The target was a Cupin type-2 domain-containing protein.

Target sequence: MNQPQPVKDASPLYEVERRAEHATRPGFRIVELQLSATQKVPWHTHSNISDTFYVLEGQMRLFLQDPKEEVNLRPGEVYAVRPTRPHLVTNAGTTSLTFLVLQGVGEYDFVPLLKS

Starting minibinder sequence: QARRRRRRRRRIIRALRRIIRAFFPNVPDRDIDEMFAAFIDHYRGGDRGRRRLREMFEEILGDFRDEDVDILIRLFRIFEEYSIEREERRRRQ

This is the structural model for those sequences.
Amino acid sequence: MNQPQPVKDASPLYEVERRAEHATRPGFRIVELQLSATQKVPWHTHSNISDTFYVLEGQMRLFLQDPKEEVNLRPGEVYAVRPTRPHLVTNAGTTSLTFLVLQGVGEYDFVPLLKS
Amino acid sequence: QARRRRRRRRRIIRALRRIIRAFFPNVPDRDIDEMFAAFIDHYRGGDRGRRRLREMFEEILGDFRDEDVDILIRLFRIFEEYSIEREERRRRQ
């Protein structure tokens, strides 16, 4: 089984309309992302940190595994993904999706999941 | 209107509470309640609220910087600004 390599900076791995960092400290990040209707944050895990999503505008559809789950988030709604849990972030609407992802507490990495 | 603002702010506080629980699952609910009471006092213009938030962040996080308080305030303002703009768009339609 080929293990994908963890990276410390995921920004080259997918395209977004806009990215802004609101906070960065050892073990803790707050990032704002804006996705077009077709952009996504691809399937991935984080080894040590939780991803907590807060939707600012638009509609998010979040796909997860371990266990398999599909979660829809409207503006103002929150969902937290525990460390090592695979997830995929998509835009469920036809206009831009804007959200915060709050990442911590722990050492950040991004572990892309490759489809075979 | 004051009633609409209070409802909006309560929703934002609930969201922030869920975020804090996700980050710090071992912090007791009473400490979270006290933190938000201090946050509300600060948001109403009180320097006591800001000092209280600093004390609580240091106690909960074990390490404090002035920007930690500012991060919480910034999150609240971001959430509020997006919510107000969304409500205004709804009313124009």

All structures and binding outcomes described here were predicted by computation, and none was measured in an assay.

## Variant 1: positions 18 and 74

With p.Arg18Val/p.Arg74Leu in the binder, the predicted interaction was greatly reinforced over the starting design. In helix 1, Arg18 had lain against target Val78 and hydrogen-bonded to its backbone; valine kept only the packing. In helix 4, Arg74 had hydrogen-bonded to target His22, which leucine merely grazed. A compact nonpolar side chain may have suited Val78 better, although this variant could not separate the substitutions. Both were carried forward.

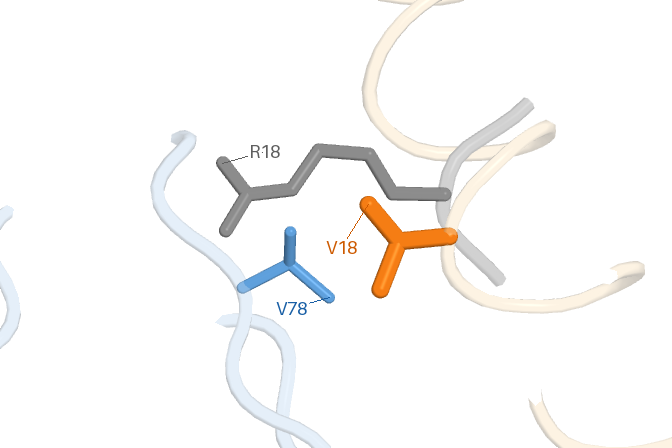
Binder p.Arg18Val beside target Val78, with the old side chain in gray, the new one in orange and the target in blue. These views use one predicted model apiece and draw its polar contacts as dashes; only those that persist from model to model count as bonds in the text.

## Variant 2: positions 23 and 82

Computationally, the binder carrying p.Phe23Val/p.Tyr82Phe bound far less favorably than the best design so far and could not be placed reliably. Phe23, in helix 1, had nestled against target Phe28, Leu102, Gln103, Gly104 and Val105, a patch probably too broad for valine to cover. Tyr82, in helix 4, had touched target Leu56 and hydrogen-bonded to Glu32, a bond unavailable to phenylalanine. Neither substitution could be blamed alone, and both were dropped.

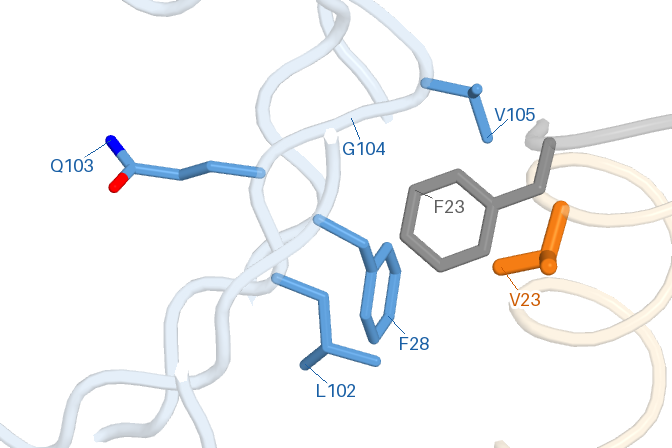
Binder p.Phe23Val with target Phe28, Leu102, Gln103, Gly104 and Val105.

## Variant 3: positions 19 and 79

In the p.Ile19Val/p.Phe79Trp variant, the modelled interaction was severely weakened, and no dependable binding arrangement emerged. Binder Ile19, in helix 1, had rested on target Leu102, and Phe79, in helix 4, on target Tyr54 and Leu100. Shortening the first could have left a gap, while enlarging the second could have crowded the target's strands. The pair was discarded.

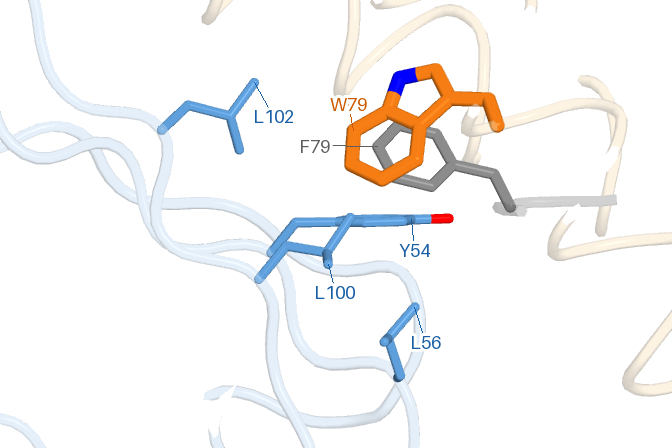
Binder p.Phe79Trp with target Tyr54, Leu56, Leu100 and Leu102.

## Variant 4: position 68

Introducing p.Asp68Pro into the binder produced much looser predicted binding than the best design so far. Asp68, near the start of helix 4, had formed a salt bridge with target Arg25, whereas proline found no lasting contact. Binder Arg65 also ceased to sit near Arg25, but any relief from those like charges did not compensate. The lost charge pair and proline's constrained backbone probably both contributed. Asp68 was retained.

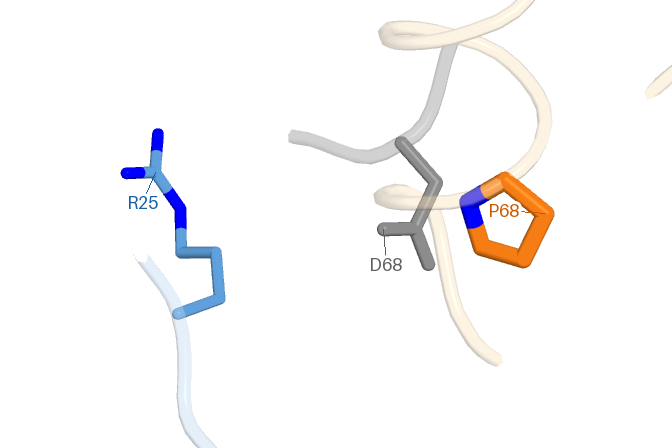
Binder p.Asp68Pro beside target Arg25.

## Variant 5: position 82

For binding to the target, p.Tyr82His was predicted to be beneficial. Histidine gave up tyrosine's hydrogen bond to target Glu32 but stayed against Leu56, added packing with Tyr54 and Pro75, and hydrogen-bonded to Tyr54 and the Leu56 backbone. Its smaller ring, able to both donate and accept hydrogen bonds, apparently fitted this partly polar site better.

Elsewhere, binder Ile19 reached target Thr52, and the backbone of binder Ala22 hydrogen-bonded to target Ser50. Binder Leu75 left target Ile30, and binder Arg86 lost its hydrogen bond to the Leu56 backbone. His82 was carried forward with Val18 and Leu74.

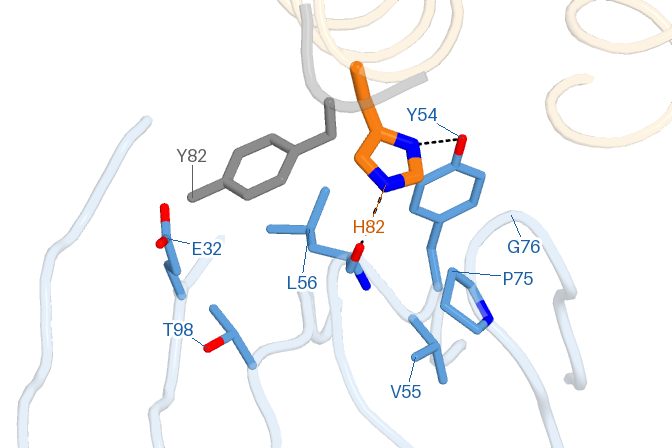
Binder p.Tyr82His among target residues including Glu32, Tyr54, Leu56 and Pro75.

## Variant 6: position 79

Due to p.Phe79Leu, the computed interaction was badly undermined. Leucine still met target Tyr54 but no longer reached Leu100. One helical turn away, binder His82 lost its hydrogen bond to Tyr54 and its packing against Tyr54 and Pro75. Hydrophobicity alone seemed insufficient: the phenyl ring probably both spanned the site and helped seat its neighbor. Phe79 stayed.

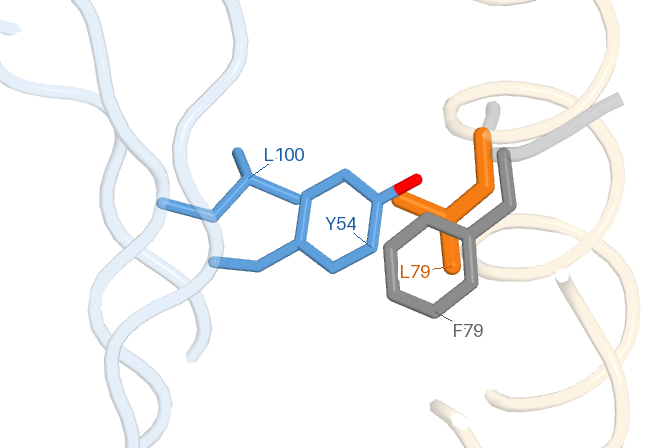
Binder p.Phe79Leu with target Tyr54 and Leu100.

## Variant 7: position 67

Computationally, the binder carrying p.Glu67Pro bound unfavorably compared with the best design so far. At the start of helix 4, proline leaned on target Arg25 as glutamate had. Binder Leu75 regained target Ile30, while binder Ile71 lost target Ala23. Removing a negative charge beside Arg25, or shifting the helix, may have accounted for the decline. Glu67 was kept.

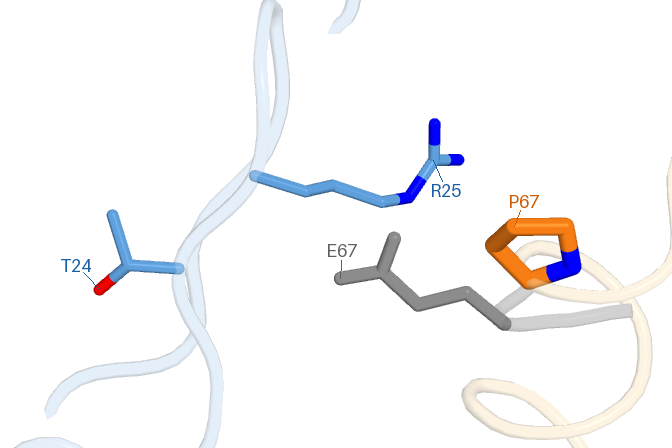
Binder p.Glu67Pro beside target Thr24 and Arg25.

## Variant 8: positions 67 and 82

In the p.Glu67Lys/p.His82Ser variant, the predicted interaction was greatly weakened, leaving the binder's placement uncertain. Lysine put a positive charge where Glu67 had adjoined target Arg25. Serine was probably too short to reproduce the contacts of His82 with target Tyr54, Leu56 and Pro75. Either could have caused the loss, and neither was adopted.

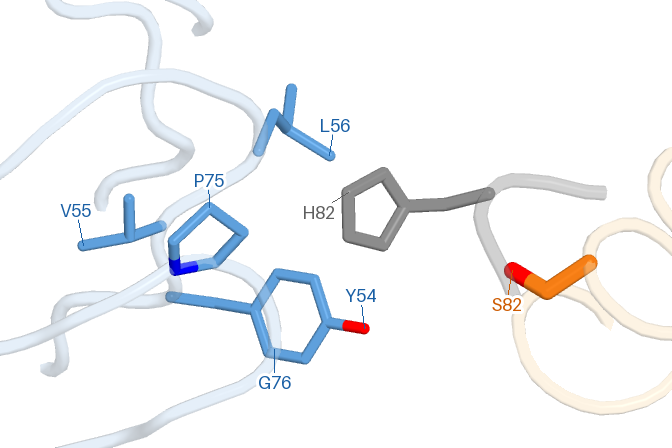
Binder p.His82Ser, overlaid on the earlier design's pose, with target Tyr54, Val55, Leu56, Pro75 and Gly76.

## Variant 9: position 68

Placing p.Asp68Met in the binder produced looser modelled binding than the best design so far. The salt bridge to target Arg25 disappeared, and methionine settled on no target residue. Binder Ala15 and Leu75 picked up target Val78 and Ile30, respectively, while binder Ile71 and His82 lost their packing with Ala23 and Tyr54. Because methionine is comfortable in helices, this decline, milder than with proline, suggested that the charge itself mattered. Asp68 remained.

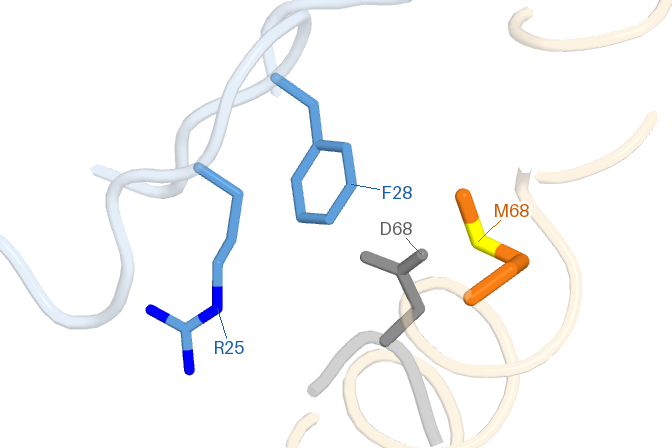
Binder p.Asp68Met with target Arg25 and Phe28.

## Variant 10: position 79

For predicted binding, p.Phe79Trp alone was strongly detrimental. Phenylalanine had fitted against target Tyr54 and Leu100, but tryptophan yielded no trustworthy complex, perhaps because its fused rings were too bulky. This substitution could therefore have been enough to explain variant 3, leaving the effect of p.Ile19Val unknown. It was rejected.

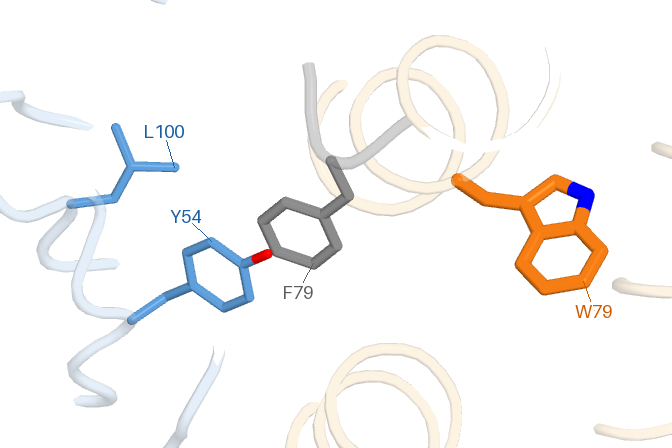
Binder p.Phe79Trp, overlaid on the earlier design's pose, with target Tyr54 and Leu100.

## Variant 11: positions 78 and 86

Due to p.Ile78Val/p.Arg86Glu, both in helix 4, the modelled interaction was undermined. Ile78 had reached target His22, whereas the shorter valine made no consistent contact. Glu86 lay against target Pro75 as arginine had, but its charge may have been unwelcome near target Glu57, the salt-bridge partner of Arg86 in the starting design. Binder Ile71 also lost target Ala23, and binder Phe79 lost Leu100. The effects could not be separated, and both substitutions were dropped.

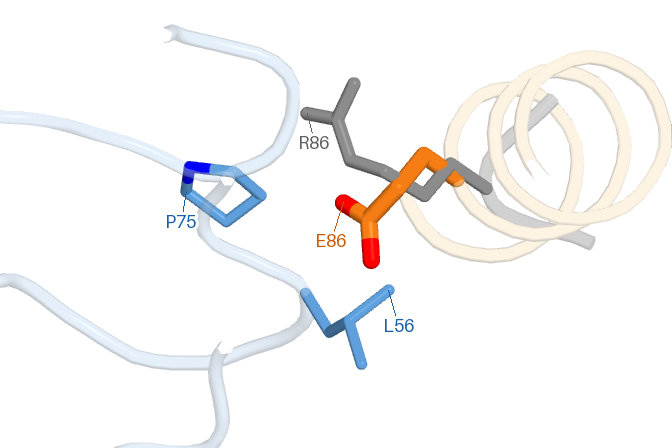
Binder p.Arg86Glu with target Leu56 and Pro75.

## Variant 12: positions 79 and 83

Computationally, the binder carrying p.Phe79His/p.Ser83Gly bound much less favorably than the best design so far, with no well-defined position on the target. Histidine brought a polar ring to the site where Phe79 had met target Tyr54 and Leu100. Ser83 had only brushed Tyr54, but glycine could have destabilized helix 4. Their separate costs were unresolved, and neither was kept.

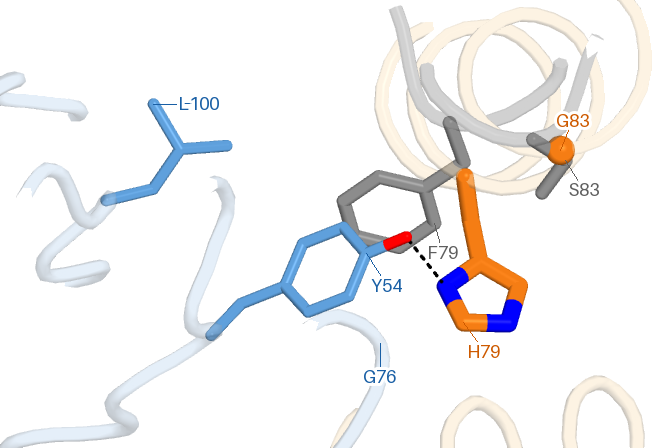
Binder p.Phe79His/p.Ser83Gly with target Tyr54, Gly76 and Leu100.

## Variant 13: position 18

In the p.Val18Arg variant, the predicted interaction was sharply weakened. Arginine kept the packing against target Val78 and recovered its hydrogen bond to that residue's backbone. However, binder Ile19 lost target Thr52, Ala22 lost its bond to target Ser50, and Ile71 lost target Ala23. The long, charged side chain seemed to gain a local bond at the expense of the wider fit. This reversal isolated position 18 and suggested that valine had contributed substantially in variant 1. Val18 was retained.

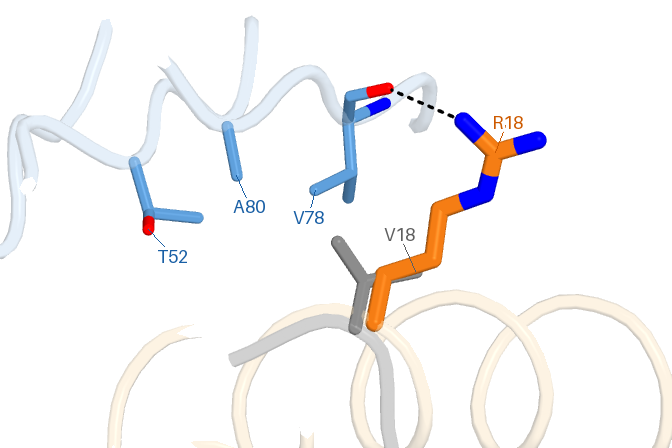
Binder p.Val18Arg with target Thr52, Val78 and Ala80.

## Variant 14: positions 68 and 79

Introducing p.Asp68Tyr/p.Phe79Tyr produced far looser computed binding than the best design so far, and the new contacts could not be assigned reliably. The first substitution removed the carboxylate that had paired with target Arg25. The second added a hydroxyl to the ring that had sat against target Tyr54 and Leu100, where it may have lacked room or a partner. Both were plausible liabilities, and both were discarded.

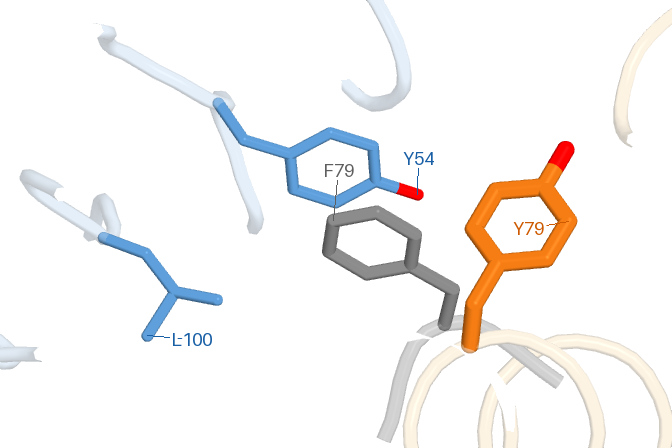
Binder p.Phe79Tyr, overlaid on the earlier design's pose, with target Tyr54 and Leu100.

## Variant 15: positions 79 and 83

For binding to the target, p.Phe79Ile/p.Ser83Leu was predicted to be highly detrimental. Ile79 held on to target Tyr54 but missed Leu100, while Leu83, like serine, only skimmed Tyr54. Binder His82 lost target Pro75, although binder Leu75 regained Ile30. The resemblance to p.Phe79Leu pointed toward the missing ring, without excluding a cost from Leu83. Neither substitution was carried forward.

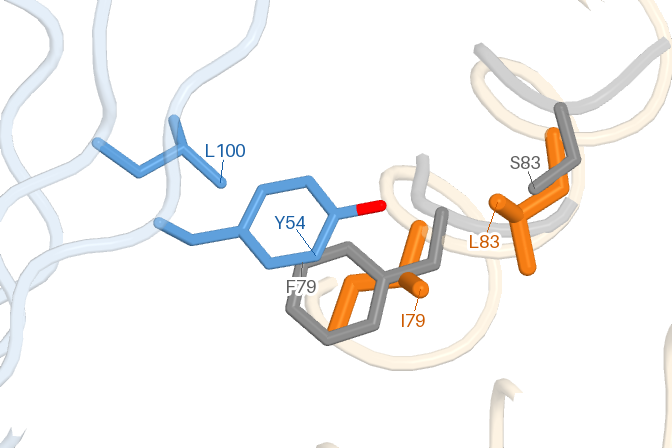
Binder p.Phe79Ile/p.Ser83Leu with target Tyr54 and Leu100.

## Variant 16: position 75

Due to p.Leu75Ala, the modelled interaction was greatly undermined. Leu75, in helix 4, had pressed against target Leu102, whereas alanine scarcely reached Leu102 or Ile30. Binder Ala15, Ile71 and Ile78 gained target Val78, Ile30 and Leu100, respectively, but His82 lost both its packing and its hydrogen bond with target Tyr54. The binder may have shifted around the vacated space without making up for leucine's bulk. Leu75 stayed.

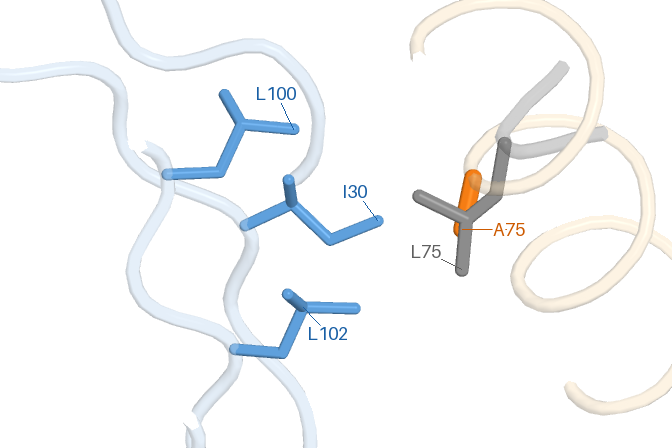
Binder p.Leu75Ala with target Ile30, Leu100 and Leu102.

## The final design

The best design overall was variant 5, carrying p.Arg18Val/p.Arg74Leu/p.Tyr82His. It was predicted to bind far better than the starting design, and its interface was modelled with confidence.

Final sequence: QARRRRRRRRRIIRALRVIIRAFFPNVPDRDIDEMFAAFIDHYRGGDRGRRRLREMFEEILGDFRDEDVDILILLFRIFEEHSIEREERRRRQ

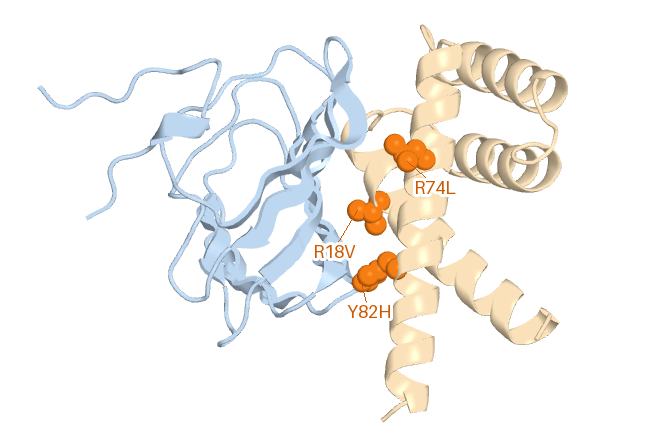
The whole final complex, with the target in pale blue, the binder in pale orange and the side chains from p.Arg18Val/p.Arg74Leu/p.Tyr82His as orange spheres.

## What the target wanted from a binder

The predictions favored closely fitted nonpolar side chains from helices 1 and 4 lying across the target's strands. Binder position 79 called for phenylalanine against target Tyr54 and Leu100, position 75 for leucine's bulk against Leu102, and position 18 for valine over arginine against Val78. Binder Phe23 covered target Phe28 and Leu102 through Val105, Ile19 met Thr52 and Leu102, and Ile78 met His22. These looked worth preserving, although they were changed only in pairs. The contribution of Leu74 was likewise never isolated.

Around that core, the predictions favored histidine at binder position 82, bonding to target Tyr54 and the Leu56 backbone, and acidic residues at 67 and 68 beside target Arg25. Binder Ile71 against target Ala23, Arg25 and Phe28, and the salt bridge from binder Arg89 to target Glu57, were part of the final interface but were never varied.

The clearest things to avoid in the predictions were a larger ring or an aliphatic side chain at binder position 79, alanine at 75, arginine at 18, proline at 67 or 68, and loss of the carboxylate paired with target Arg25.